# Designing a minibinder against a CarD-like domain

The surface this binder covers lies mainly near the C-terminal end of the target chain, where a loop rich in basic residues runs between helical segments, and the later helix displays mostly nonpolar side chains alongside an aspartate. The target is a CarD-like/TRCF RNAP-interacting domain-containing protein from an unclassified member of the Chloroflexota, and the sequence may represent just one domain of it. All structures and binding effects described here are computed; none is measured.

Target sequence: MTNKITIDLGDIYLVPNEKYDETHYHVVIVKSKDNWFLLVPLNSMEKLDHRLQDPACVLNPGEIPGLLKRKTQVTYKKSMLIKCNELLALIKSKDAKLITSTNGTTLEKIQQSITKSRKVPVEILDFYINNKMFA

Starting binder: LIELSDEELEEAKEKYRKNEEILKRMQKFARENPEHRKAAEELIENIKGILKDTQKLIDDAEFLAALQ

Backbone model:
Amino acid sequence: MTNKITIDLGDIYLVPNEKYDETHYHVVIVKSKDNWFLLVPLNSMEKLDHRLQDPACVLNPGEIPGLLKRKTQVTYKKSMLIKCNELLALIKSKDAKLITSTNGTTLEKIQQSITKSRKVPVEILDFYINNKMFA
Amino acid sequence: LIELSDEELEEAKEKYRKNEEILKRMQKFARENPEHRKAAEELIENIKGILKDTQKLIDDAEFLAALQ
């Protein structure tokens, strides 16, 4: 018998993004009533193509202790929506791994900064509006 | 300066249209919800920026197509 796995806002998963064929740390920032999660990826700013840089949410080392070694951005362009059951299946198959959790201050910064991104996809912005701003 | 395929250009136009719909919805929300007006107006201004960026992409692609 497996223990219940709880997915909380602020949890940080190493999880694949099939659209971009990449695996990155992602922060869970929104949950919908019908059990969808919005996950936003973290990228070191030094390693990103200049055209992918997004100044909306920049995190310094220490804003996620033990995880961030360098100046890091949230890459809202590569955000993903995933059903709770799909994320649980990835955790069970070990294709996704819980790494740590962010604190409330850092979580709030990431959540609120999405509205400042010039690169956030329209469907991601719509999900955020419907499930966080107006919820 | 960036050439777009026909599919990419249509995607940019669809992105523009969907952001316009969100803009109109947010403008209505801001009028109807004074307690949230500051946050809604900040989002509205960012969506206008997204629309401007998307329009420039479309205009540049159509200009390049006209040059052959």

The binder has 68 residues and meets the target with two helices. On its first helix, Lys18, Asn19 and Ile22 gather around target Val122, Arg25 pairs with target Asp126, and Met26 and Phe29 reach target Phe134. On its second, Leu43 and Ile47 meet the target's nonpolar patch, while Asn46, Ile50 and Asp53 follow the stretch from target Thr115 to Arg118. Each variant is compared with its parent, the best design up to that point.

## 1. I2E and N19F

The binder with I2E and N19F is predicted to outbind the parent. On the first helix, Phe19 lies against target Val122, as Asn19 did, but offers an aromatic face in place of a polar amide, plausibly a better match for valine. The loop residue Ile2 only grazed target Arg51, and Glu2 has no lasting contact in this structure. Binder Asn46 also gains a hydrogen bond to target Arg118. The mutations arrive together, so neither can claim the gain alone, and both are carried forward.

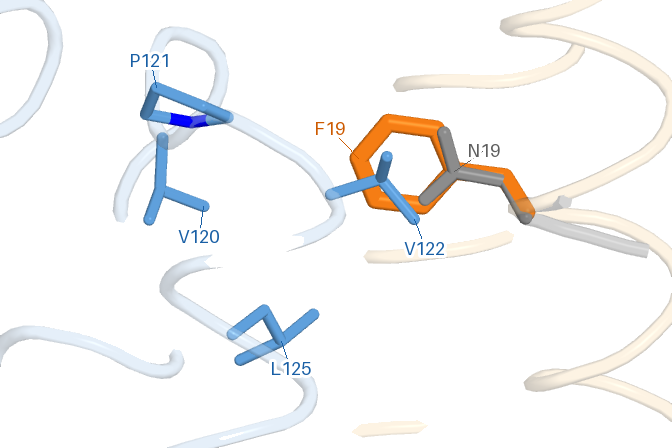
N19F beside target Val120, Pro121, Val122 and Leu125, with the old side chain in gray, the new one in orange and the target's residues in blue. The close-ups each come from a single predicted structure, whose polar contacts are dashed; a bond that most other predictions lack is treated as absent in the text.

## 2. A40E and L43I

For A40E with L43I, the predicted effect on binding is unfavorable. Both sit on the second helix. Ile43 reaches the same target residues as Leu43: Thr115, Leu125, Ile129 and Met133. Glu40 gives up alanine's faint touch on target Phe134, and binder His36 loses that ring too. Isoleucine branches closer to the backbone than leucine and may fit less well, or the new charge may disturb the area around Phe134. The parent stays.

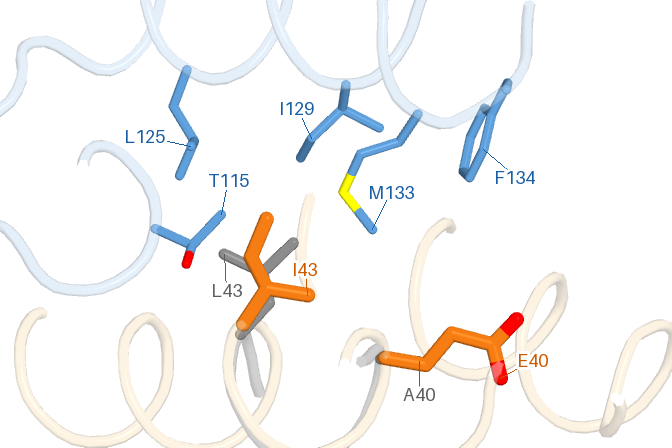
L43I and A40E with target Thr115, Leu125, Ile129, Met133 and Phe134.

## 3. M26Q

For M26Q, the model expects binding to rise. Gln26, on the first helix, rests against target Ile129 and Phe134 just as methionine did. The difference appears on the second helix, where binder Ala39 and Ala40 now make firm contact with Phe134. Glutamine is slightly shorter and more polar, and may let that ring settle closer to the alanines. This variant becomes the parent.

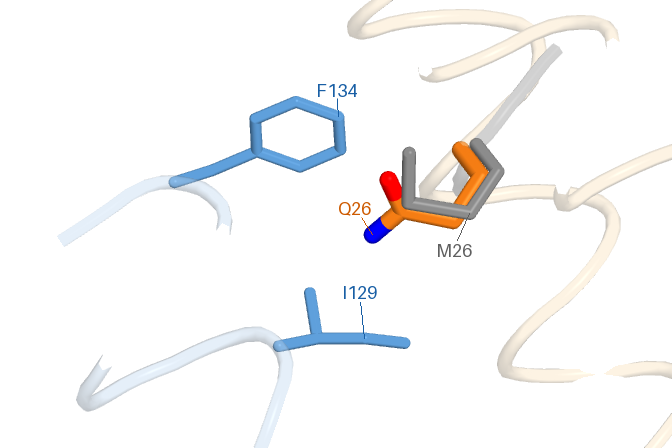
M26Q next to target Ile129 and Phe134.

## 4. A39E and L43Y

Within the binder, the A39E and L43Y changes greatly decrease its predicted affinity for the target. The variant cannot be placed reliably, so we can reason only from the parent. There, Ala39 touches target Phe134 and Leu43 sits among Thr115, Leu125, Ile129 and Met133. A charge beside the ring or a bulky phenol in that patch could each be disruptive. Both mutations are dropped.

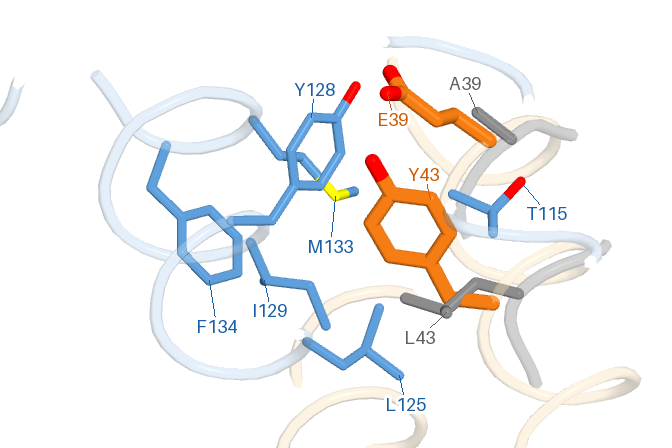
L43Y and A39E with target Thr115, Leu125, Tyr128, Ile129, Met133 and Phe134.

## 5. R25P

The binder with R25P is predicted to underperform the parent. Arg25 forms a salt bridge with target Asp126, whereas Pro25 makes no stable contact. Proline also lacks the backbone NH needed for helical hydrogen bonding, so the cost may reflect strain in the first helix as well as the lost charge pair. Arg25 is retained.

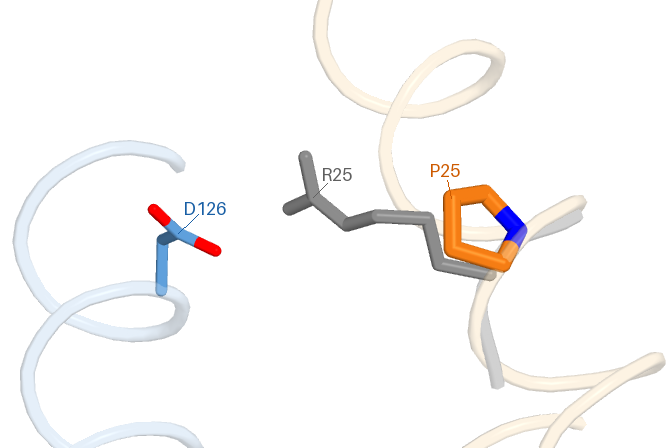
R25P opposite target Asp126.

## 6. R25K and L43R

Together, R25K and L43R have a strongly unfavorable predicted effect on binding. No trustworthy arrangement of the complex emerges. Lysine preserves the positive charge that Arg25 offers target Asp126, while arginine at 43 brings a charge to the patch around target Leu125 and Ile129. Chemistry makes the latter the likelier culprit, though this pair cannot establish that. The parent is unchanged.

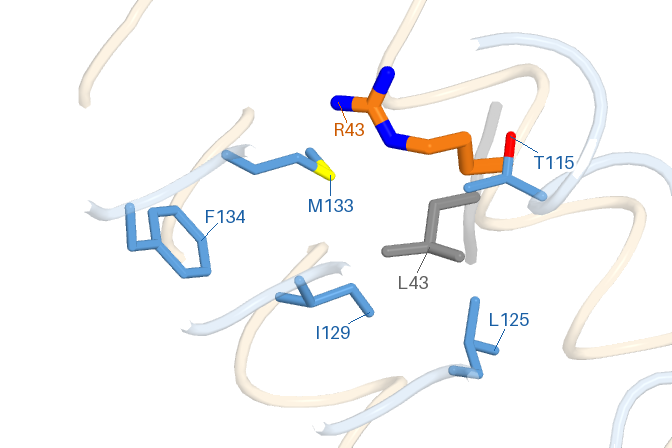
L43R among target Thr115, Leu125, Ile129, Met133 and Phe134.

## 7. L43W

For L43W, the model expects binding to fall sharply. Leucine's contacts with target Thr115, Leu125, Ile129 and Met133 give way to a complex whose geometry is uncertain. Here position 43 changes alone, and tryptophan is hydrophobic, so nonpolar character is evidently not enough. A site with tight limits on size and shape would also fit the results with isoleucine, tyrosine and arginine. Leu43 stays.

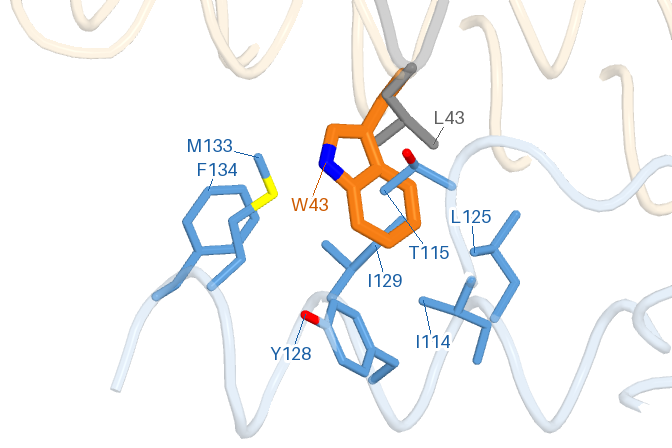
L43W surrounded by target Ile114, Thr115, Leu125, Tyr128, Ile129, Met133 and Phe134.

## 8. N46Q and I50E

Changing the binder by N46Q and I50E greatly lowers its predicted affinity. The variant has no dependable docked position. In the parent, Asn46 hydrogen-bonds to the backbone of target Thr115 and Ser117 and to Arg118, and leans on Thr115 and Lys116. Glutamine keeps the amide but extends it by a carbon, possibly overshooting those partners. Glu50 could in principle pair with Arg118, but removes the nonpolar surface that Ile50 lays against it. Neither mutation is kept.

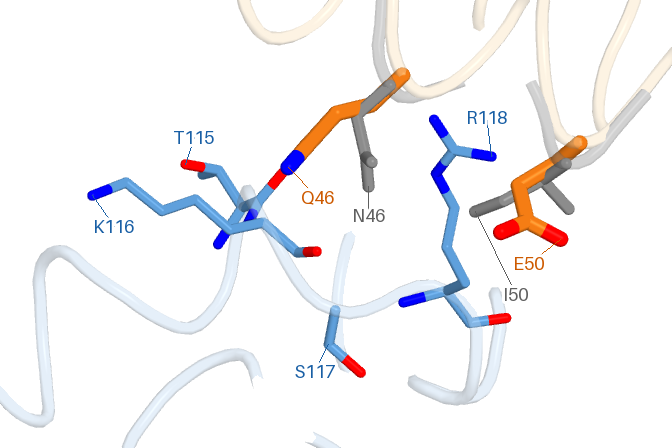
N46Q and I50E near target Thr115, Lys116, Ser117 and Arg118, with the variant laid onto the earlier design's pose.

## 9. R25H and I47E

The binder with R25H and I47E is predicted to underperform the parent by a wide margin. His25, shorter than arginine and mostly uncharged, loses the salt bridge to target Asp126. Glu47 still touches target Leu125, but puts a carboxylate where isoleucine supplied hydrocarbon. A contact can persist while its chemistry worsens, and either mutation may contribute. The parent stands.

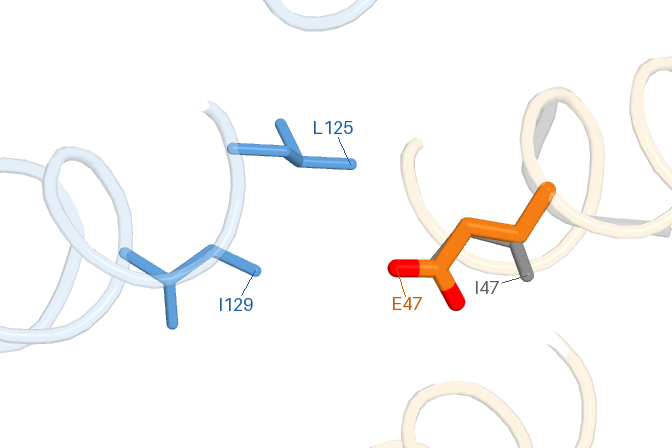
I47E beside target Leu125 and Ile129.

## 10. N46K

The predicted effect of N46K on binding is strongly unfavorable. The model cannot settle on a complex, and this time position 46 alone is responsible. Lysine cannot reproduce the compact donor and acceptor pair that asparagine presents at target Thr115 and Ser117, and it brings positive charge near Lys116 and Arg118. Together with the glutamine variant, this suggests a need for a short amide. Asn46 remains.

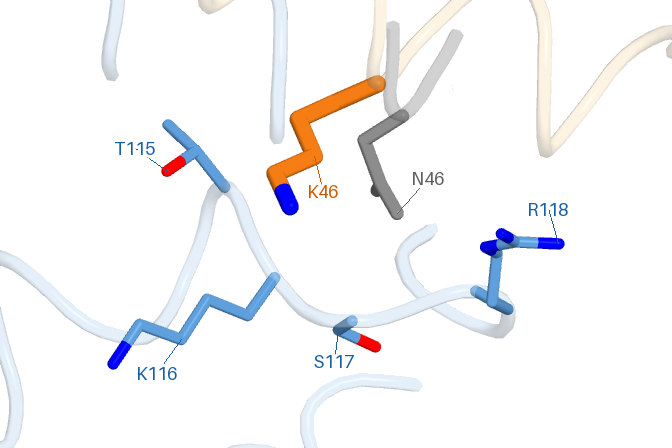
N46K facing target Thr115, Lys116, Ser117 and Arg118.

## 11. K15R

For K15R, the model expects binding to rise. Lys15, on the first helix, has no persistent partner, whereas Arg15 hydrogen-bonds to the backbone of target Arg118 and Val120. Its guanidinium group is well suited to reaching neighboring carbonyls. Binder Phe19 gains contact with target Pro121, while Asn46 loses its hydrogen bond to Arg118. The new bonds may help, but their appearance does not prove that they cause the gain. K15R is carried forward.

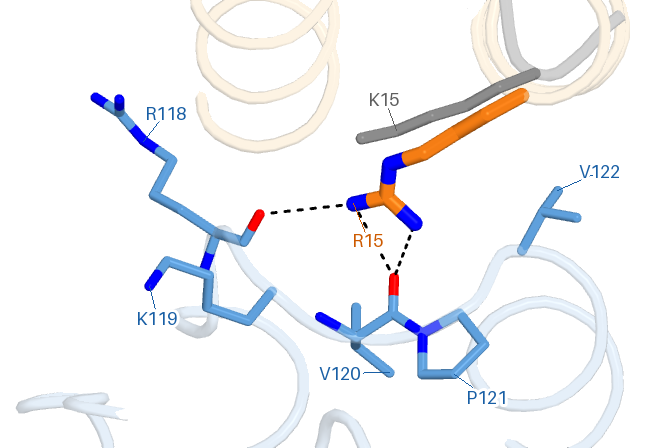
K15R along the target stretch from Arg118 to Val122.

## 12. A40E and I50H

Within the binder, the A40E and I50H changes decrease its predicted affinity. Glu40 trades alanine's contact with target Phe134 for a salt bridge to Lys132. His50 keeps isoleucine's contact with target Arg118, adds Val120 and hydrogen-bonds to the Ser117 backbone. Binder Lys18 also pairs with target Glu123, and the Gly49 backbone bonds to Arg118. Against this, binder Arg15 loses its backbone bonds and Phe19 leaves target Pro121. New polar contacts must pay for the water they displace, and these apparently do not offset what is lost. The parent is retained.

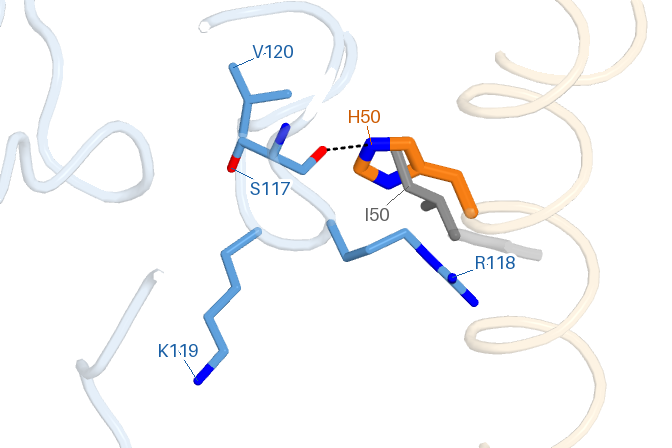
I50H with target Ser117, Arg118, Lys119 and Val120.

## 13. I22Y

The binder with I22Y is predicted to roughly match the parent. Tyr22 keeps isoleucine's contacts with target Val122 and Asp126, reaches Leu125 and adds a hydrogen bond to Asp126, while binder Lys18 pairs with Glu123. However, binder Gln26, Leu43 and Asn46 lose touch with target Ile129, Met133 and Thr115, respectively. The larger ring may gain locally while displacing its neighbors. Ile22 stays.

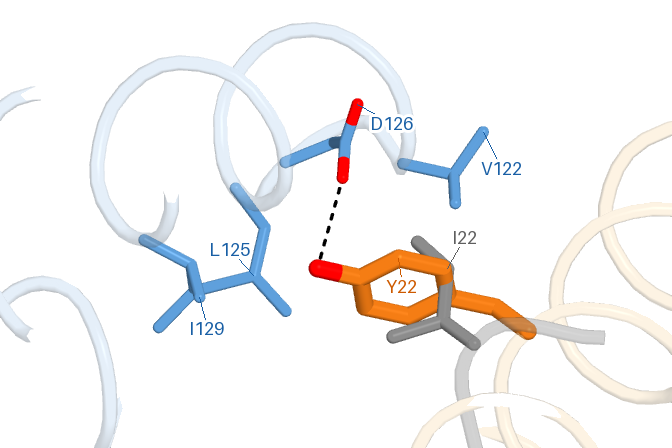
I22Y against target Val122, Leu125, Asp126 and Ile129.

## 14. F19Y and Q26M

For F19Y with Q26M, the predicted effect on binding is strongly unfavorable. In the current parent, Phe19 covers target Pro121, Val122 and Leu125. Tyr19 keeps only Val122 of these and hydrogen-bonds to the backbone of Val120 and Val122. Met26 touches target Phe134 as well as Ile129, but binder Ala39 loses Phe134. Binder Arg15 also loses its backbone bonds, while Asn46 regains Arg118. Restoring methionine reverses an earlier gain, and the added hydroxyl may pull ring 19 from its nonpolar seat, but their shares are unknown. Neither is adopted.

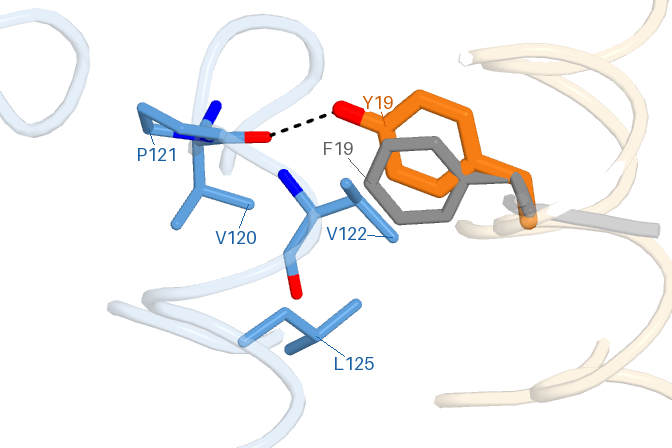
F19Y with target Val120, Pro121, Val122 and Leu125.

## 15. E2L

For E2L, the model expects binding to hold about steady. In the current parent, Glu2 forms a salt bridge with target Arg51, and Leu2 simply lies against that arginine. A charge pair made from a terminal loop is probably exposed to water and worth little. Glu2 is kept.

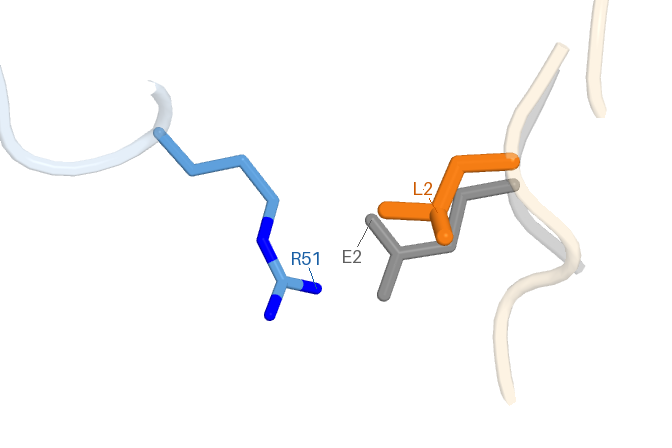
E2L beside target Arg51.

## 16. I22W and G49W

Introducing I22W and G49W greatly decreases the binder's predicted affinity. Trp22 adds target Leu125 and Ile129 to isoleucine's contacts and hydrogen-bonds to Asp126. Trp49 lies against target Arg118, which glycine only brushed, and binder Lys18 pairs with Glu123. Yet binder Arg25 loses its salt bridge to Asp126, Gln26 leaves Ile129 and Ala40 leaves Phe134. The bulky rings may crowd out established interactions, although neither is tested alone. The parent stays.

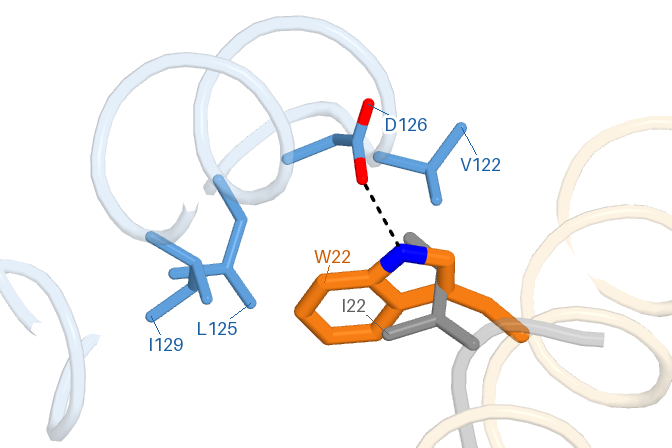
I22W among target Val122, Leu125, Asp126 and Ile129.

## 17. F29M

The binder with F29M is predicted to perform much like the parent. Met29, on the first helix, touches target Phe134 as phenylalanine did. A flexible nonpolar side chain seems sufficient, with no clear need for ring stacking. Phe29 is retained.

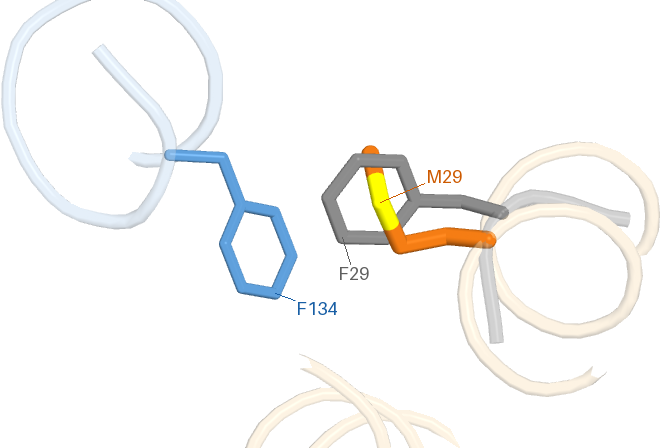
F29M next to target Phe134.

## 18. R15E

The predicted effect of R15E on binding is essentially null. Glu15 gives up arginine's bonds to the backbone of target Arg118 and Val120, rests on Val122 and sits near the like charge of Glu123. Binder Phe19 loses target Pro121, and Gln26 loses Ile129. The contacts do not explain why this is tolerated, and the result warns against treating the Arg15 bonds as essential. The parent keeps Arg15.

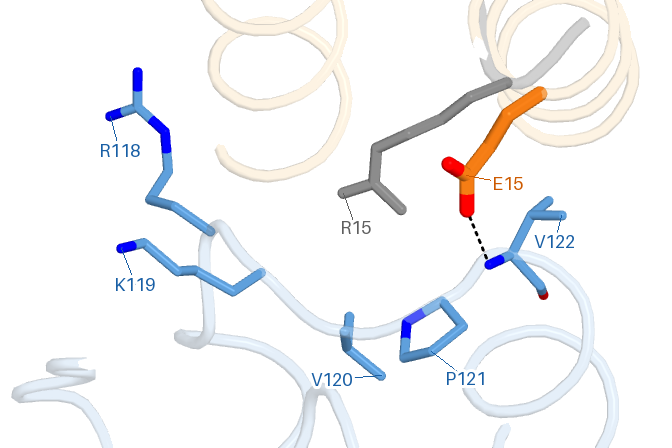
R15E along the target stretch from Arg118 to Val122.

## The resulting design

The best design is variant 11, which carries I2E, K15R, N19F and M26Q. It is predicted to bind far better than the starting binder, and its interface is modelled with confidence.

Final binder: LEELSDEELEEAKERYRKFEEILKRQQKFARENPEHRKAAEELIENIKGILKDTQKLIDDAEFLAALQ

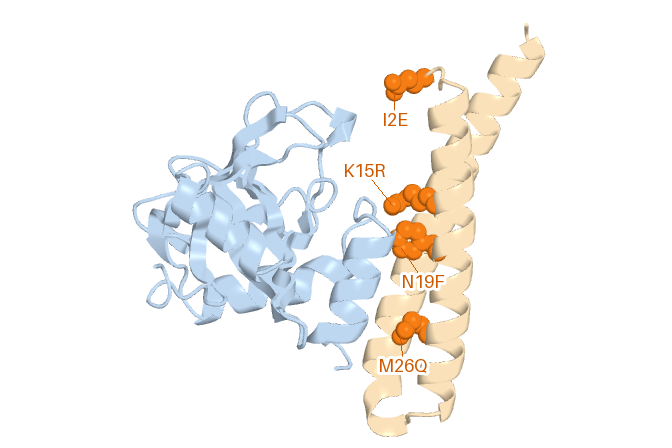
The whole final complex, with the target in pale blue, the binder in pale orange and the side chains that differ from the start as orange spheres.

## What this target wants from a binder

The predictions favor a close fit on the binder's second helix. Leu43 suits the patch formed by target Thr115, Leu125, Ile129 and Met133, and Asn46 supplies a short amide to the backbone of Thr115 and Ser117. Tryptophan at 43 and lysine at 46 are each very costly alone. Paired mutations give weaker support to small alanines at 39 and 40 beside target Phe134, and to isoleucines at 47 and 50 against Leu125 and Arg118. Binder Asp53 pairs with Arg118 but is never varied.

On the first helix, the predictions favor Gln26 over methionine near target Ile129, and Arg25 opposite Asp126. Phe19 appears well matched to target Pro121, Val122 and Leu125, though it is never changed in isolation. Arginine is preferred to lysine at 15, but glutamate does about as well. There is also latitude for leucine at 2, tyrosine at 22 and methionine at 29.

The predictions argue against bulk at 43, longer side chains at 46, proline at 25 and charges facing the nonpolar patch. They also discourage adding contacts at the expense of those already in place.